The target is an ADF-H domain-containing protein from Saccharomycetales.

Target sequence: MEALIYHIDTSSYEIKAETDVITSLEDLVDEVPDSSPRFILLSYPITLQDGRKSSPLVLVYFRPQTSTQEGKMLYAGAVELFRNKAGVSKVLDIDEEEELLDIPDLLQH

Starting nanobody, numbered sequentially along the chain: QLQLVESGGGLVQAGGSMRLSCAASRNIGGHPMGWHRQAPGKQRELVAKIGDGITYYADSVKGRFTISRDNTKNTVYLQMNSLKVEDTAVYYCAAVAGYYLRLYWGQGTQVTVSS

Co-folded model of the target and the binder:
Amino acid sequence: MEALIYHIDTSSYEIKAETDVITSLEDLVDEVPDSSPRFILLSYPITLQDGRKSSPLVLVYFRPQTSTQEGKMLYAGAVELFRNKAGVSKVLDIDEEEELLDIPDLLQH
Amino acid sequence: QLQLVESGGGLVQAGGSMRLSCAASRNIGGHPMGWHRQAPGKQRELVAKIGDGITYYADSVKGRFTISRDNTKNTVYLQMNSLKVEDTAVYYCAAVAGYYLRLYWGQGTQVTVSS
Repeated sequence: MEALIYHIDTSSYEIKAETDVITSLEDLVDEVPDSSPRFILLSYPITLQDGRKSSPLVLVYFRPQTSTQEGKMLYAGAVELFRNKAGVSKVLDIDEEEELLDIPDLLQH
Repeated sequence: QLQLVESGGGLVQAGGSMRLSCAASRNIGGHPMGWHRQAPGKQRELVAKIGDGITYYADSVKGRFTISRDNTKNTVYLQMNSLKVEDTAVYYCAAVAGYYLRLYWGQGTQVTVSS
């Protein structure tokens, strides 16, 4: 798997990559902030119901419940623009860092 | 907010049968639903799922467990036959729904298989 974390720069309002490529969900949990939203582009290998393998590119919309209202609104205003620019159709809604470990289950349903 | 409520768990002797139910708080149409389980000290694992006309079973339960759906009741069932001690776990209902896909879990129901 491969993931990149993006944040919105609060002074320029530009969306910027934050880290090098992350290669495990456990590392992703460690890298996300406790109380601030992030956009995460994720490619995770799955096995489809017909047995074919796929690694779809998805947007993880990470919004911890402890985020400020201003932070939540900032990211809500940008999520569709980011999704379109990244060329992804599927958005995963995650509001606790431990739920990142549930992404394989979310992708298989 | 989608809510999932499991029922039907409890204590059963090995070789016995039990049926779990999971009621969704609203109609989710053809969206997939599934059962997962977590035994003490183990990771949660997919047991069975039902989508639009397709069912899937883990190898450990094939031929013994049957998943079914009653759309009139917004309910999915897991019929568990020929139960083994190894089937002892908390069983969770799961579903995916919403424009932004969100995974919903029930609270879990304990299944204990005694020998």

Every structure and every shift in binding described here is a prediction rather than a measurement.

The first variant carries I54S, in CDR2 of the binder, where the isoleucine only grazes Q49 in a target loop. The change is predicted to diminish binding, and the starting design remains the running best. No reliable model of the complex emerges. So light a contact hardly explains the loss, although the isoleucine may help to shape its own loop.

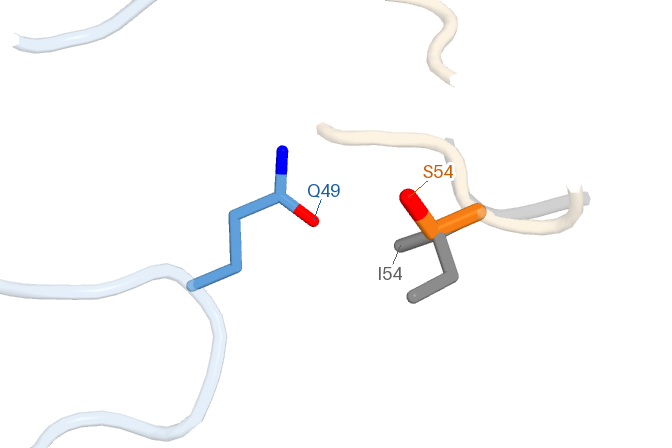
I54S beside target Q49, overlaid on the earlier pose, with the old side chain in gray, the new one in orange and the target in blue. The close-ups each come from a single predicted structure, whose polar contacts are dashed; the text goes by what most predictions agree on, which may be fewer bonds.

Y100M replaces a CDR3 tyrosine that lies against target Y61, E80 and V91 and hydrogen-bonds to E80. Predicted binding is greatly reduced, and the variant cannot be placed on the target with confidence. Methionine is hydrophobic but flexible, and probably cannot stand in for a flat ring tipped with a hydroxyl.

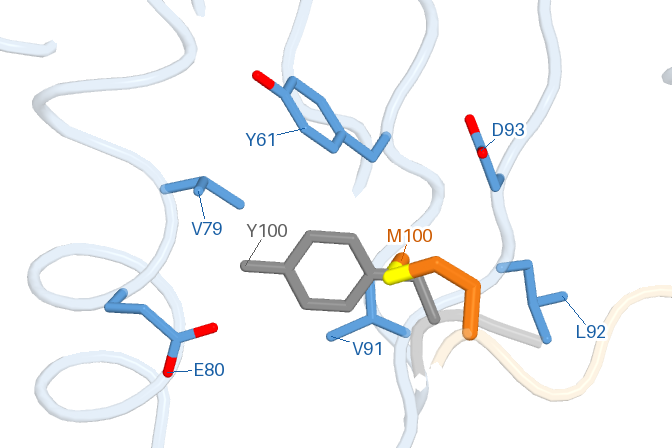
Y100M overlaid on the earlier pose, among target Y61, V79, E80 and V91.

V96L lengthens a CDR3 side chain that rests against H109, the last residue of the target chain. This is predicted to diminish binding sharply. With no dependable pose the cause is uncertain, but the space beside the histidine may suit compact valine better than the longer leucine.

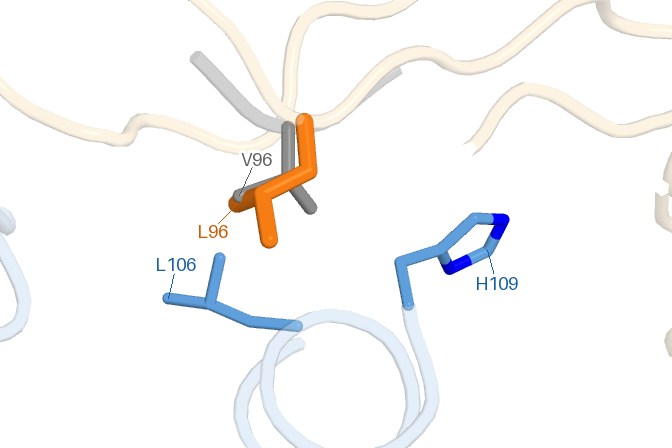
V96L overlaid on the earlier pose, near target L106 and H109.

V96I/L101F/R102K alters three CDR3 positions. Binder V96 touches target H109, while L101 lies against target K90 and L92 and forms backbone hydrogen bonds with V91 and D93 of the same strand. Binder R102 hydrogen-bonds to the backbone of target D93 and makes salt bridges with D95 and E99. Predicted binding is much reduced. The complex has no convincing arrangement, and this variant alone cannot show which change is responsible.

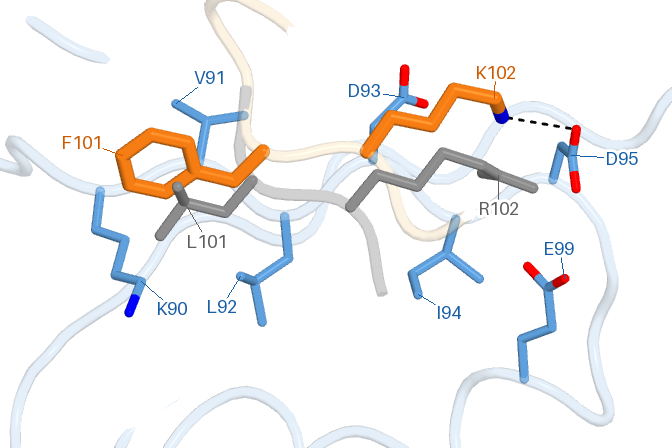
L101F and R102K beside target residues K90 to D95 and E99.

R102Y exchanges the CDR3 arginine, which pairs with target D95 and E99, for an uncharged aromatic residue. A large fall in predicted binding follows. The model gives no trustworthy contacts for the tyrosine, but the likely cost is the removal of a positive charge from an acidic patch.

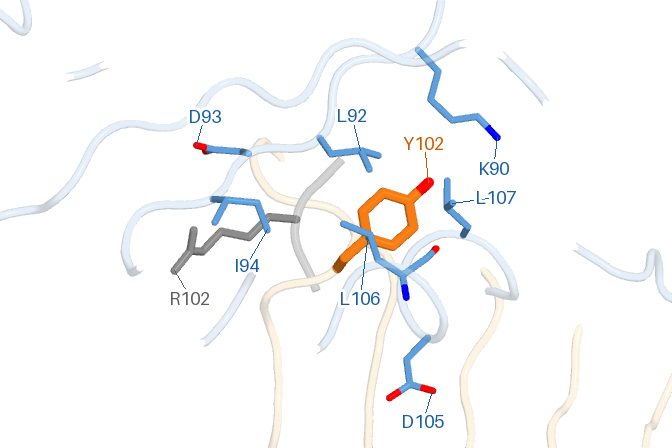
R102Y overlaid on the earlier pose, with target L92, D93, I94, D105 and L106.

Y100A cuts the CDR3 tyrosine that meets target Y61, E80 and V91 down to a methyl group. The change is predicted to diminish binding severely, and the pose becomes uncertain. Alanine and methionine both lack the ring and the hydroxyl, which suggests that one or both of these features matter.

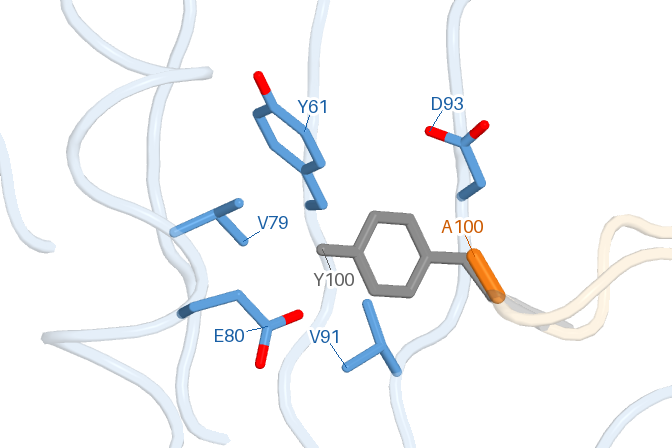
Y100A among target Y61, V79, E80, V91 and D93.

L101F, now on its own, enlarges the CDR3 leucine that sits against target K90 and L92. Predicted binding is strongly reduced, with no well-defined complex. Backbone pairing holds this position close to the target strand, so a bulky ring may have little room to adjust. This change could be enough to account for the result of V96I/L101F/R102K, leaving the effects of the other two unresolved.

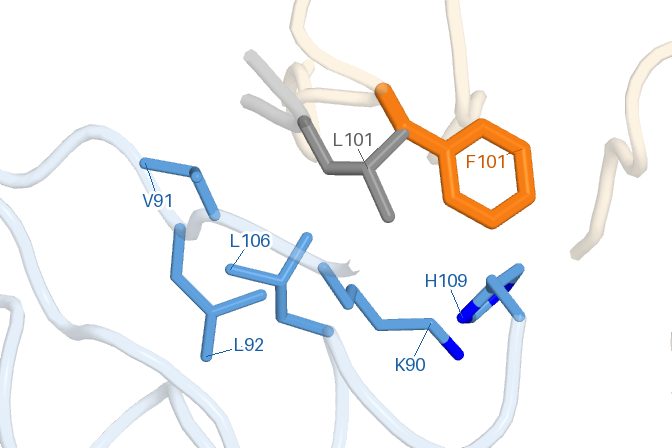
L101F overlaid on the earlier pose, near target K90, V91, L92, L106 and H109.

G51K puts a lysine in CDR2, in place of a glycine that has no persistent contact with the target. It is predicted to boost binding, and the variant becomes the running best. The lysine finds no lasting partner either, although binder Y100 gains a contact with target D93. The added positive charge may complement this acidic target, or replacing glycine may steady the loop; the contacts do not settle the matter.

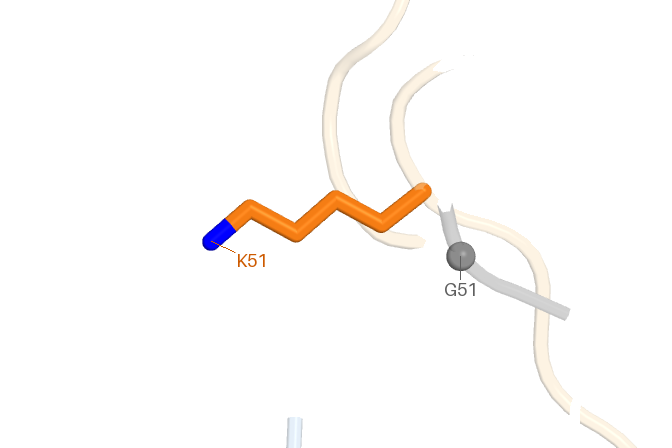
G51K, with no target residue near enough to be shown.

On this new background, R102T shortens the CDR3 arginine, which now forms salt bridges with target D93, D95 and E99 as well as bonding to the D93 backbone. Predicted binding drops steeply, and no reliable pose is found. Threonine and tyrosine differ widely in size yet fare alike, which points to their shared lack of positive charge.

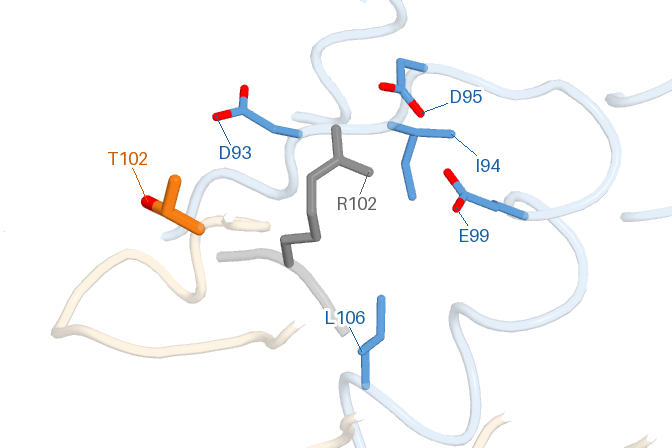
R102T near target D93, I94, D95, E99 and L106.

L103K introduces a charge where a CDR3 leucine leans on D105 and L106 of a target helix. The change is predicted to diminish binding greatly. The lysine only brushes those residues, and the binder shifts: its R44 loses a salt bridge to target D105, its K49 a hydrogen bond to the target Q108 backbone, and its Y100 the contact with target D93. Even next to an aspartate, nonpolar packing appears to be worth more here than an opposite charge.

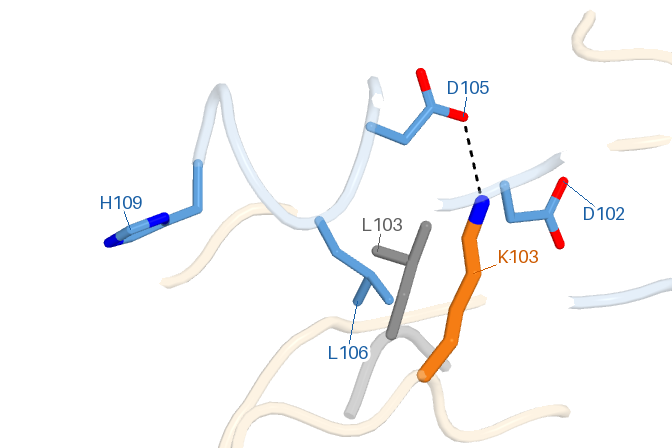
L103K beside target D102, D105, L106 and H109.

P32S replaces a CDR1 proline that rests against target H109. Predicted binding is improved, and S32 joins K51 in the running best. The serine keeps the contact with the histidine and adds a hydrogen bond, while binder Y56 comes to lie against target Q49. A small hydroxyl-bearing side chain plausibly satisfies a polar group that proline can only cover.

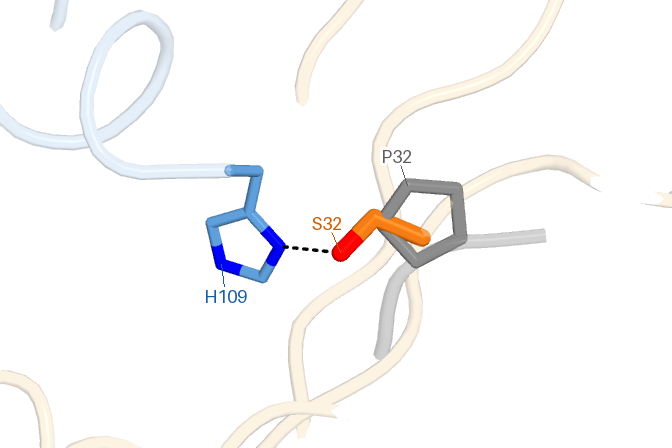
P32S next to target H109.

G30D/Y56N/R102K makes a change in each CDR. Binder G30 has no stable target contact, Y56 touches target Q49, and R102 pairs with target D95 and E99. Together the changes are predicted to boost binding, and all three pass into the running best. Binder D30 remains without a partner, N56 keeps the Q49 contact and adds a hydrogen bond, and K102 retains the salt bridges while resting against target D93, which binder Y100 no longer touches. No single change can take the credit, but lysine's acceptance at 102 supports the idea that this position needs a long, positive side chain.

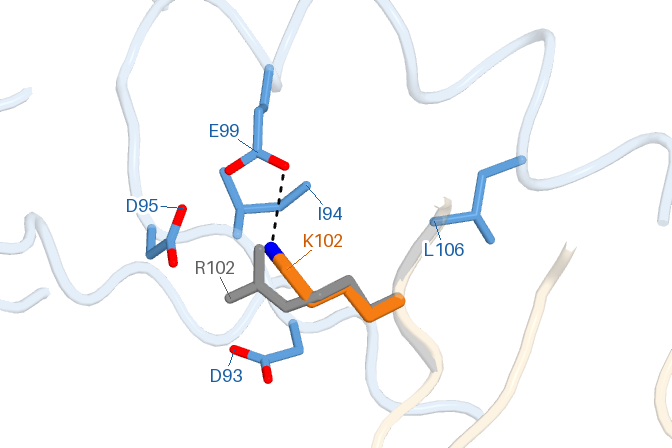
R102K with target D93, I94, D95, E99 and L106.

S32A removes the hydroxyl from the CDR1 serine that touches and hydrogen-bonds to target H109. Predicted binding is reduced by a wide margin. Alanine still meets the histidine, but the hydrogen bond is gone. Because the two side chains differ so little otherwise, that bond is the likely source of serine's advantage.

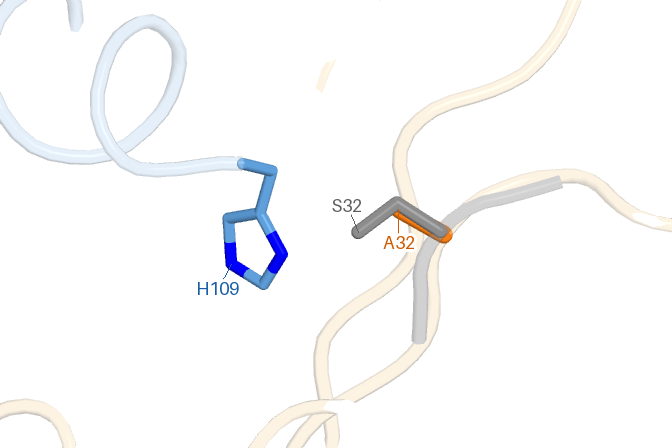
S32A next to target H109.

S32Q offers a longer polar side chain in place of the same serine at target H109. This too is predicted to diminish binding substantially. Glutamine does hydrogen-bond to the histidine, but no longer nestles against it. Binder H36 also loses its contacts with target D105 and H109, and binder N56 its hydrogen bond to target Q49. The bond at position 32 seems to help only when it comes from a side chain short enough to leave the surrounding fit intact.

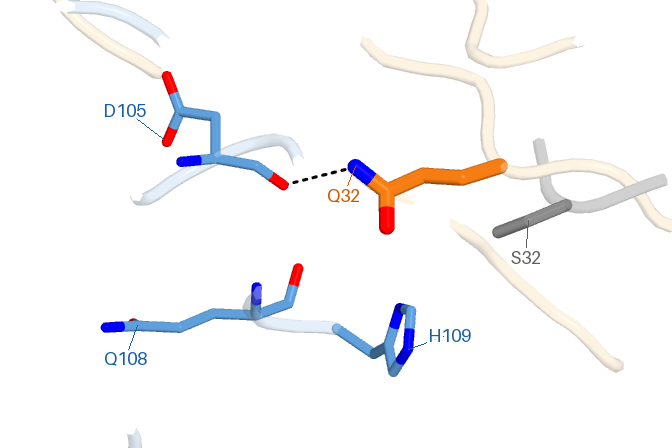
S32Q near target D105, Q108 and H109.

G34R/Y100F/L101T combines a CDR1 change with two in CDR3. Binder G34 skims target H109; Y100 lies against target Y61, V79 and V91 and bonds to E80; and L101 contacts target K90 and L92 while pairing with their strand. Predicted binding is greatly reduced, despite several new interactions. Binder R34 and K102 gain salt bridges to target D105 and D93 respectively, L103 reaches target D102, and W105 bonds to target E99.

Against these gains, binder F100 keeps the ring contacts but lacks the E80 bond, and T101 keeps the backbone pairing but trades target K90 for L106. Binder S32 and H36 both lose their hydrogen bonds to target H109, and H36 also parts from target D105. The losses may outweigh the added contacts, though they cannot be assigned to any one change.

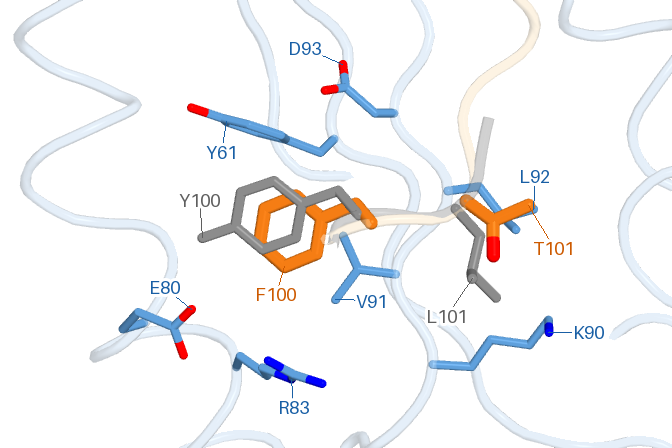
Y100F and L101T with target Y61, E80, R83 and K90 to D93.

A94N/Y100A/L103F acts entirely within CDR3. Binder A94 has a glancing contact with target H109, Y100 occupies the site around target Y61 and E80, and L103 meets target D105 and L106. The combination is predicted to diminish binding heavily and yields no credible pose. Y100A was already costly alone, so little can be inferred about its companions.

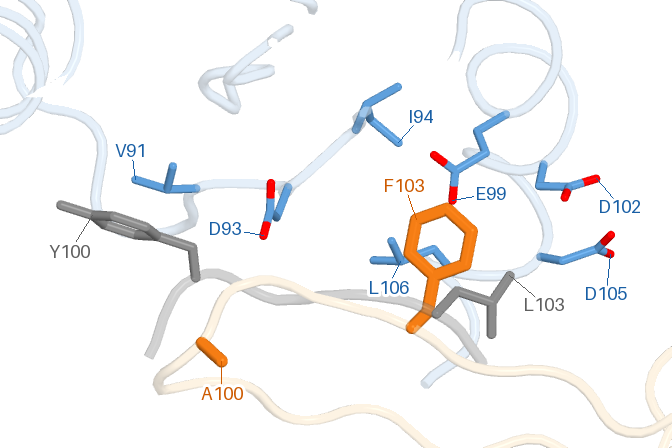
L103F and Y100A overlaid on the earlier pose, near target V91, D93, D102, D105 and L106.

S32F/Y100R/L103I replaces the CDR1 serine bonded to target H109, the CDR3 tyrosine bonded to target E80, and the CDR3 leucine against target D105 and L106. Predicted binding falls far below that of the running best, and the binder's placement is unresolved. Bulk at 32 and loss of the tyrosine both echo earlier unfavorable changes, but neither is isolated here.

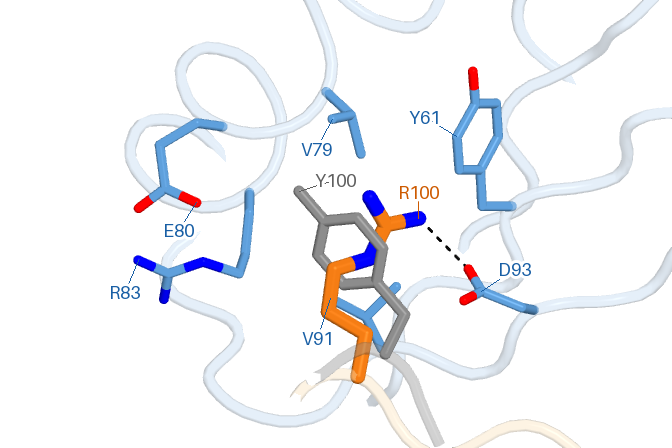
Y100R among target Y61, V79, E80, R83, V91 and D93.

The best design overall is G30D/P32S/G51K/Y56N/R102K. Its predicted binding is greatly improved over the start, and its interface is modelled with confidence. In this complex binder K51 does have a partner, forming a hydrogen bond to the backbone of target H109.

Final sequence: QLQLVESGGGLVQAGGSMRLSCAASRNIGDHSMGWHRQAPGKQRELVAKIKDGITNYADSVKGRFTISRDNTKNTVYLQMNSLKVEDTAVYYCAAVAGYYLKLYWGQGTQVTVSS

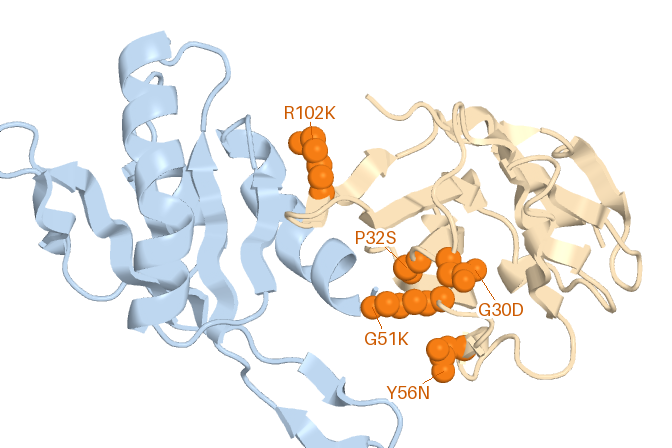
The whole final complex, with the target in pale blue, the binder in pale orange and the side chains that differ from the start as orange spheres.

The predictions favor a binder whose CDR3 pairs with the target strand from K90 to D93 and presents closely matched side chains around it. They prefer tyrosine at 100, with its ring against target Y61, V79 and V91 and a hydrogen bond to E80; leucine at 101, over the strand; and lysine or arginine at 102, facing target D95 and E99. Leucine at 103 and compact valine at 96 cover target D105, L106 and H109.

Around the target's C-terminus, the favored contacts are largely polar. Binder S32 and H36 hydrogen-bond to target H109, and binder K49 and K51 to the backbone of target Q108 and H109. Framework R44 and W105 engage target D102 and D105, and binder N56 reaches the separate loop at target Q49, although these three are not tested individually.

The predictions argue against losing the tyrosine at binder position 100, neutralizing 102, placing lysine at 103, enlarging 96 or 101, and exchanging I54 for serine. At 32 they disfavor both removing the hydroxyl and lengthening the side chain. Added salt bridges are not expected to rescue a design that gives up this close fit.